# Reading a minibinder interface on a ribosomal-protein-alanine N-acetyltransferase

The target, a ribosomal-protein-alanine N-acetyltransferase from unclassified Deltaproteobacteria: MNCQGLRVTPLDHSDLAPVAAVEQTLADSWSRHGLEAELAQPAGWQLVVRTTDGGAVLAYVFGRTVTDEGEILRLAVLPTARRRGVGSFLLRYLLDLLGRQGVRVCHLEVRAGNHGAIRLYEKMGFTVSGRRRAYYAVPPEDAVLMTKQPRQGEQA

The starting design, an 86-residue minibinder: MESKRKFKRILKFLERILNKLVKKYKKNGLTDKDYKKVQKFMRDKKKAMKKSFGPKIYIEFRRELFKFLIKFQEKFEKILKEFRKQ

The predicted pose of the binder on its target:
Amino acid sequence: MNCQGLRVTPLDHSDLAPVAAVEQTLADSWSRHGLEAELAQPAGWQLVVRTTDGGAVLAYVFGRTVTDEGEILRLAVLPTARRRGVGSFLLRYLLDLLGRQGVRVCHLEVRAGNHGAIRLYEKMGFTVSGRRRAYYAVPPEDAVLMTKQPRQGEQA
Amino acid sequence: MESKRKFKRILKFLERILNKLVKKYKKNGLTDKDYKKVQKFMRDKKKAMKKSFGPKIYIEFRRELFKFLIKFQEKFEKILKEFRKQ
């Protein structure tokens, strides 16, 4: 799937059902209640990638901005949309949006064994910034902490 | 251990200051210009903590610090909205 026929929109209440359904298929899934609570977070931002023709949800991201730093709390790409650049498309859009809002640094945590996600984040300019032992409980697994910082000459 | 206790002590100190500012602005109102100053204060204190602990230890405490800052960010934004509606 190419970037033609895709758009990014704010996630709204009508998206919660399809997002919750996707979450039920994922490790470390968020509950419907957790999704609703995060949607209500004033510091939060929530985005959906959807098709322009049918509006089908292909990916989503939840995060927050704290002063001049952002944090990605959840990013998911549907299995049928993986390896087609949808995750990169969403991240490029998000990072550009955050940059225009004055966000200089963005953080995330990811399971150490999630090499696909780590590779995606590295492609987008994130680098490993730390590790938390046994951060994830079921099953137990370390988190790799990743941070995207401004490049030399991009910000002052 | 020692870094965690230092971090907690700094947060308690910041909490006292930020609570005083919340009380002040709840009483007197909060302008956009004043809110920019509060935002700068919070950003500068975050930067100072990052310098003091270094990047590796700072990352360790980042999520707790962010929860703390978000709490106050929400309080000030609420006051700003209430003041604008007058």

The site lay mostly on the target's strands. It combined an acidic stretch (Asp68, Glu69, Glu71 and Glu109) with a packing surface around Val66 and His107, flanked by the Gln41–Ala43 loop and by Ser129, Arg132 and Leu145. The binder laid helix 3 across this surface, while helix 2 approached target Asp68 and Glu69.

All structures and binding outcomes here were predicted by computer, and none was measured experimentally. Each step made one or two substitutions in the template, meaning the best design up to that point.

## Helix 3 and the acidic strands

Step 1 made Y58N in helix 3, which was predicted to diminish binding sharply. Binder Tyr58 had donated a hydrogen bond to target Glu69, and the variant could not be placed on the target reliably. Asparagine can also donate hydrogen bonds, but it was probably too short to stand in for tyrosine. The starting design remained the template.

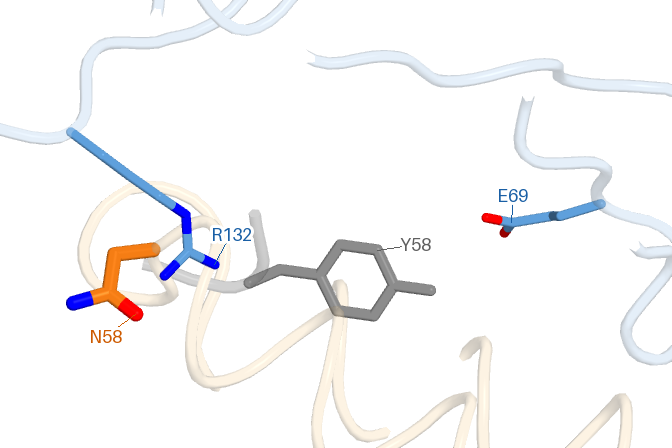
Y58N is laid onto the earlier design's pose near target Glu69 and Arg132, with the old side chain gray, the new one orange and target residues blue. The close-ups each come from a single predicted structure, whose polar contacts are dashed; only those that persist from model to model count as bonds in the text.

With R63K in step 2, predicted binding was greatly improved. Binder Arg63 had rested against target Glu109 and formed a salt bridge with it. Lys63 kept both interactions and also paired with target Glu71, suggesting that its compact charged tip fitted better between the carboxylates. Elsewhere, binder Lys50 gained a salt bridge to target Glu69, and binder Ile59 met target Ser129 while losing a backbone hydrogen bond to Arg132. This variant became the template.

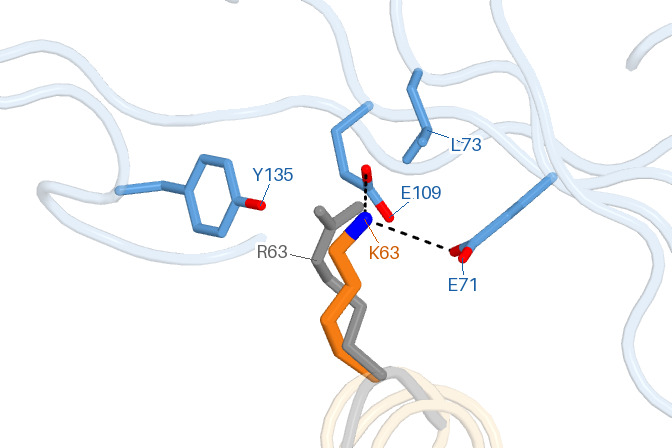
R63K is shown with target Glu71, Leu73, Glu109 and Tyr135.

Step 3 combined R62Y and E74L, and predicted binding was strongly reduced. Binder Arg62 had formed salt bridges with target Glu71 and Glu109 while lying against His107, and binder Glu74 had hydrogen-bonded to target Gln41. No dependable model of the new complex emerged. Tyrosine lacks the positive charge and leucine the polar tip, so either could have been responsible. Neither was kept.

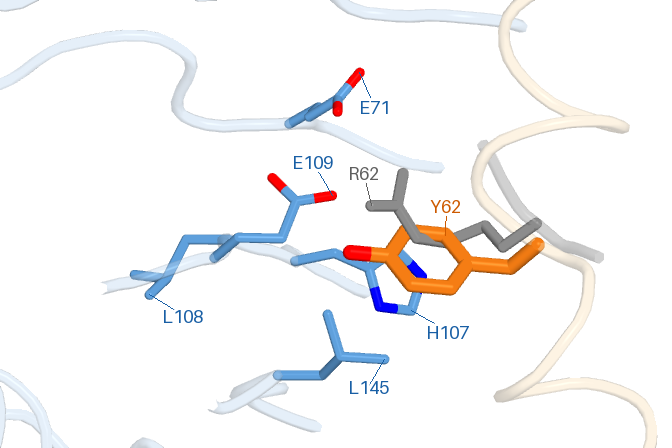
R62Y appears among target Glu71, His107, Glu109 and Leu145.

F66L, in step 4, was predicted to diminish binding severely and was discarded. The ring of binder Phe66 had touched target Val66, Glu69, Glu71 and His107 in the middle of the site. The variant's placement was uncertain, but leucine, though also hydrophobic, probably could not cover as much surface as the broad, flat ring.

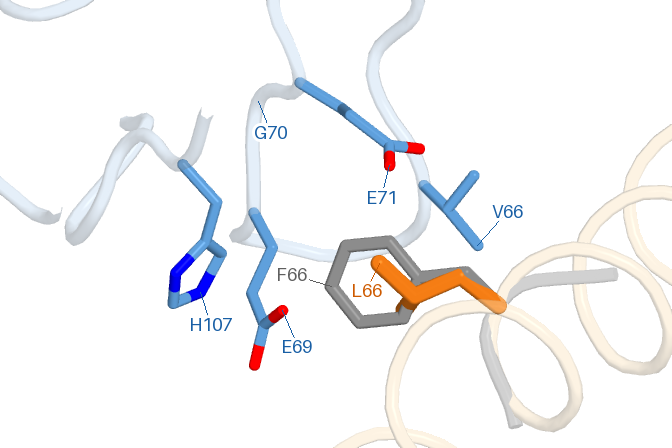
F66L faces target Val66, Glu69, Glu71 and His107.

Step 5 paired I59Q with R62H and left predicted binding much reduced. Binder Ile59 had lain against target Ser129 and Leu145, close to the salt bridges of binder Arg62. Glutamine brought a polar group to that packing position, while histidine is shorter than arginine and usually neutral. No trustworthy pose resulted, and the two effects could not be separated. The template stood.

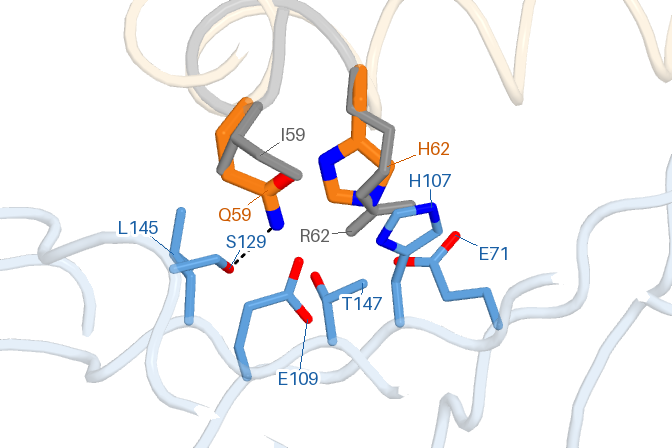
I59Q and R62H are drawn with target Glu71, His107, Glu109, Ser129 and Leu145.

In step 6, K63G and F66Y together were predicted to diminish binding greatly, with no reliable bound arrangement. Glycine removed the side chain that had paired with target Glu71 and Glu109, and it also tends to destabilize helices. Tyrosine added a hydroxyl where binder Phe66 had fitted against the strands. Either might have done the damage, and both were dropped.

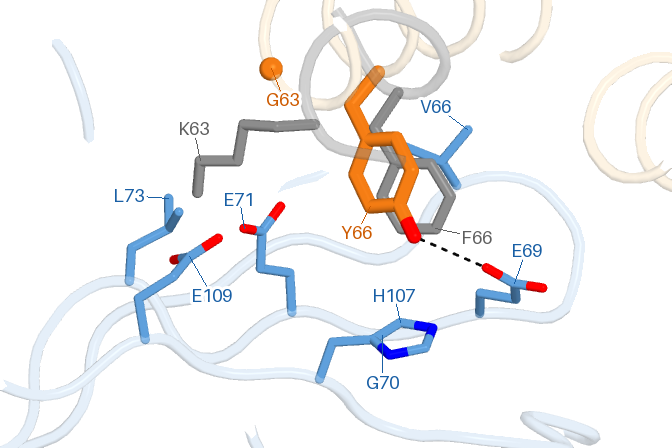
K63G and F66Y are shown near target Val66, Glu69, Glu71, His107 and Glu109.

## The Gln41–Pro42 loop

Step 7 introduced T31N and E77Y, and predicted binding was improved. Binder position 31, in a loop, made no steady target contact as either residue. On helix 3, Glu77 had only grazed target Pro42, whereas Tyr77 settled against it. Aromatic rings often stack well on proline, making this the likelier source of the gain, although it was not tested alone. Both substitutions entered the template.

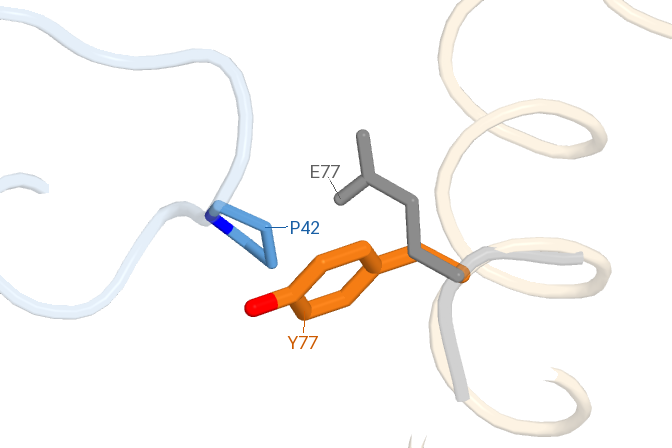
E77Y is shown beside target Pro42.

M1G and E74T, in step 8, were predicted to boost binding, and both were carried forward. The binder's first residue had no lasting contact with the target before or after. In the template, Glu74 had hydrogen-bonded to target Gln41; Thr74 preserved that bond and also leaned on Pro42. Threonine's hydroxyl and methyl groups may have suited this partly polar, partly nonpolar spot, but a contribution from M1G could not be excluded.

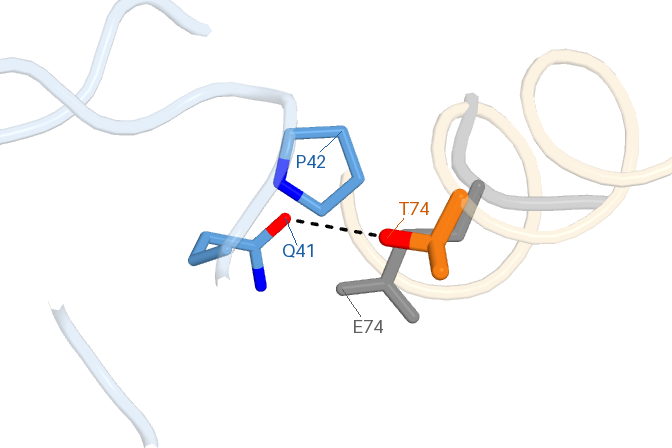
E74T appears with target Gln41 and Pro42.

## Packing along the strands

After I59A in step 9, predicted binding was reduced. Binder Ile59 had by then been resting on target Ser129, and the smaller Ala59 scarcely reached Ser129 or Leu145. The hydrogen bond from binder Tyr58 to target Glu69 also disappeared, so isoleucine may have helped seat this part of the helix. It stayed in the template.

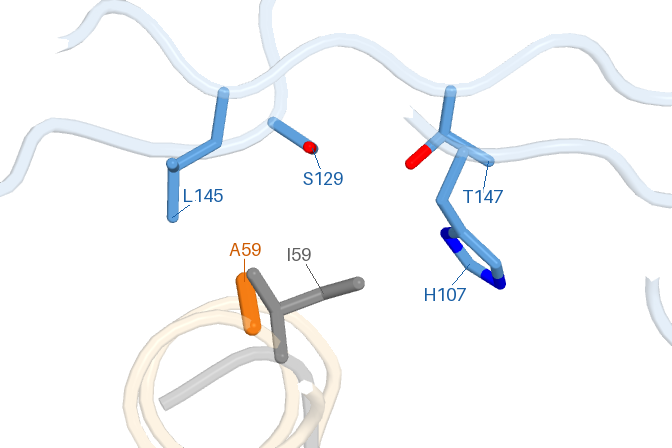
I59A is drawn with target His107, Ser129, Leu145 and Thr147.

Step 10, K47Q with I70L, left predicted binding essentially unchanged. On binder helix 2, Gln47 gave up the salt bridge that Lys47 had made with target Asp68. On helix 3, Leu70 kept isoleucine's contacts with target Arg64 and Val66 and added Gln41. However, binder Thr74 lost its hold on target Gln41 and Pro42, and binder Phe66 lost touch with target Glu71. Either these contacts mattered little or the changes offset each other. The pair was not adopted.

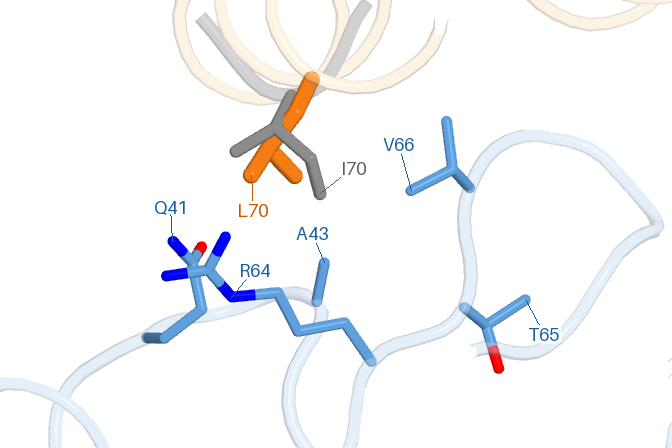
I70L is shown among target Gln41, Ala43, Arg64 and Val66.

I59W, in step 11, was predicted to diminish binding and was set aside. Binder Trp59 retained isoleucine's contact with target Ser129, reached His107 and made a backbone hydrogen bond to Arg132. Yet binder Tyr58 again lost its bond to target Glu69. Since a smaller and a larger residue shared that loss, fit at position 59 seemed to matter more than added contact.

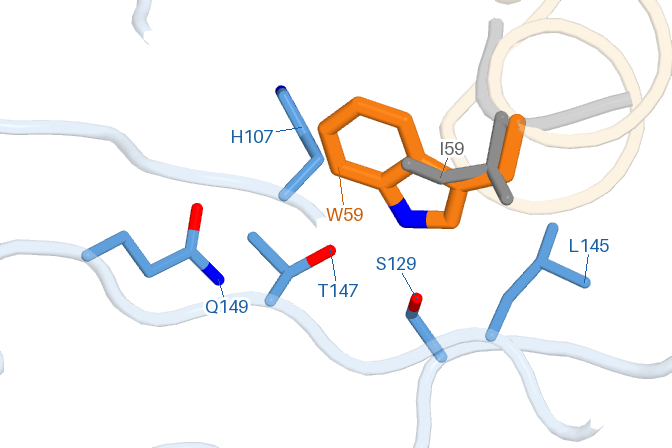
I59W appears near target His107, Ser129, Leu145 and Gln149.

## The glutamate pair and Val66

Step 12 made R62K, and predicted binding was sharply reduced. Binder Arg62 had paired with both target Glu71 and Glu109, despite sitting near the like charge of target Arg132. Lys62 held on to Glu71 and the contact with His107 but lost Glu109, and the salt bridge from binder Lys50 to target Glu69 went too. Arginine's longer reach and wider charged group were probably needed to span the pair from here, so it was retained.

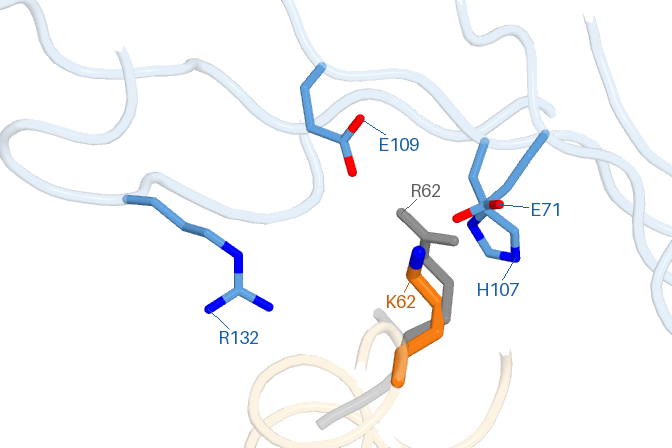
R62K is drawn with target Glu71, His107, Glu109 and Arg132.

K63R and I70M, in step 13, were predicted to diminish binding heavily, and the template stayed as it was. Binder Arg63 kept a salt bridge to target Glu109 and gained packing and a hydrogen bond with Tyr135, but lacked lysine's link to Glu71. Binder Met70 still touched target Arg64 but exchanged Val66 for Ala43. Step 2 pointed to the reversal at position 63 as a likely cause, though methionine may have added to the cost.

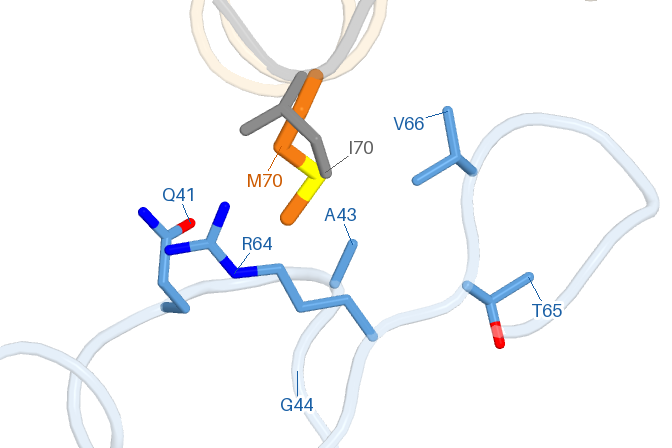
I70M is shown with target Gln41, Ala43, Arg64 and Val66.

## Around the Thr67–Asp68 turn

Predicted binding was about the same after R43K in step 14. On binder helix 2, both arginine and lysine lay against target Thr67 and Asp68, suggesting that either long, basic side chain could serve. Binder Arg62 was no longer close to target Arg132, but this brought no evident benefit. The template kept Arg43.

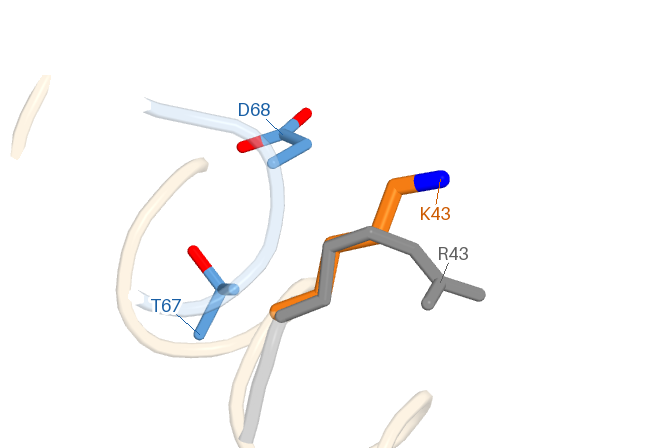
R43K appears beside target Thr67 and Asp68.

Step 15 brought E60N and L69A into helix 3, and predicted binding was greatly reduced. Binder Glu60 had made a backbone hydrogen bond to target Arg132, which Asn60 only brushed. Binder Ala69 still touched target Val66, as leucine had. Meanwhile, binder Phe66 traded target His107 for Arg64, binder Lys50 lost target Glu69, and binder Arg62 no longer lay near target Arg132. These scattered changes suggested a shift in seating that could not be assigned to either substitution. Both were rejected.

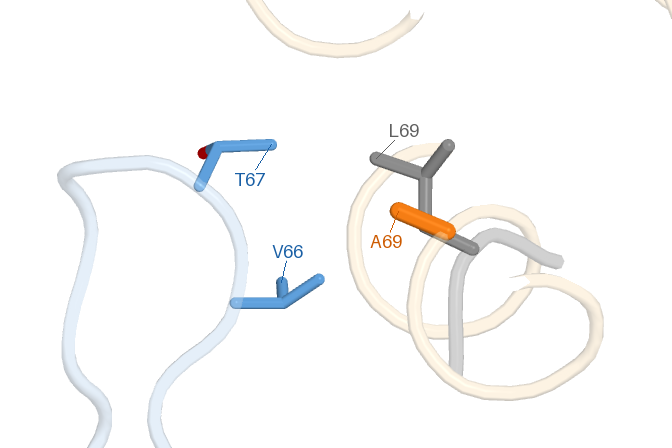
L69A is drawn next to target Val66 and Thr67.

In step 16, K46T was predicted to diminish binding. From helix 2, binder Lys46 had formed salt bridges with target Asp68 and Glu69 and lain along the latter. Thr46 made only glancing contact with target Thr67 and Glu69, presumably lacking both the length and the charge for this acidic turn. The substitution was not kept.

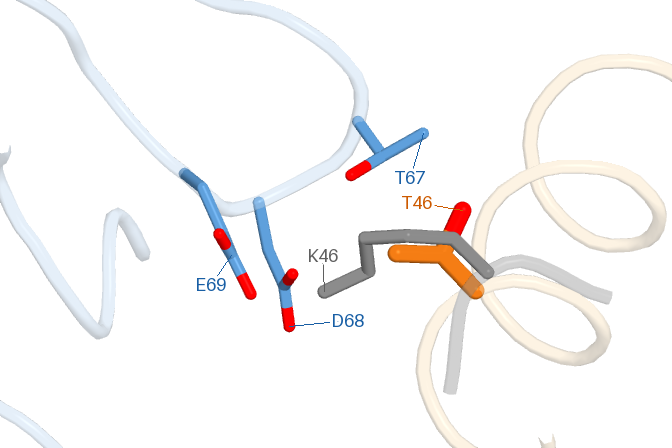
K46T is shown with target Thr67, Asp68 and Glu69.

## The whole interface

The best design overall was the template from step 8. It carried M1G, T31N, R63K, E74T and E77Y, and its predicted binding was greatly improved over the start, with a confidently modelled interface.

Its sequence: GESKRKFKRILKFLERILNKLVKKYKKNGLNDKDYKKVQKFMRDKKKAMKKSFGPKIYIEFRKELFKFLIKFQTKFYKILKEFRKQ

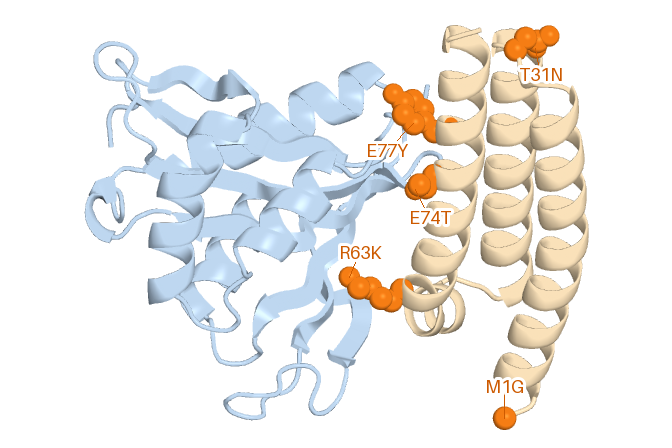
The final complex is shown with the target pale blue, the binder pale orange and the side chains that differ from the start as orange spheres.

The predictions favored a binder that met this target's acidic strands with precisely placed positive charges. Target Glu71 and Glu109 were best served by arginine at binder position 62 and lysine at 63, and exchanging either for the other basic residue was costly. On helix 2, Lys46 was favored opposite target Asp68 and Glu69, with Lys47 and Lys50 making further salt bridges. Position 43 accepted arginine or lysine, and the charge at 47 appeared dispensable in the one pairing tried.

Around those charges, the models favored an aromatic Phe66 at the binder's center, Tyr58 reaching target Glu69, and a medium-sized hydrophobic residue, isoleucine, at 59. Branched aliphatic side chains at binder positions 69 and 70 covered target Val66. Binder Thr74 and Tyr77 appeared to suit the target's Gln41–Pro42 loop, although each arrived with a second substitution.

The predictions argued against shortening binder residues 46, 58 or 66, and against making 59 much smaller or larger. On the less direct evidence of paired substitutions, they also discouraged removing the charge at 62 or 63, or replacing Glu60 and Leu69 together.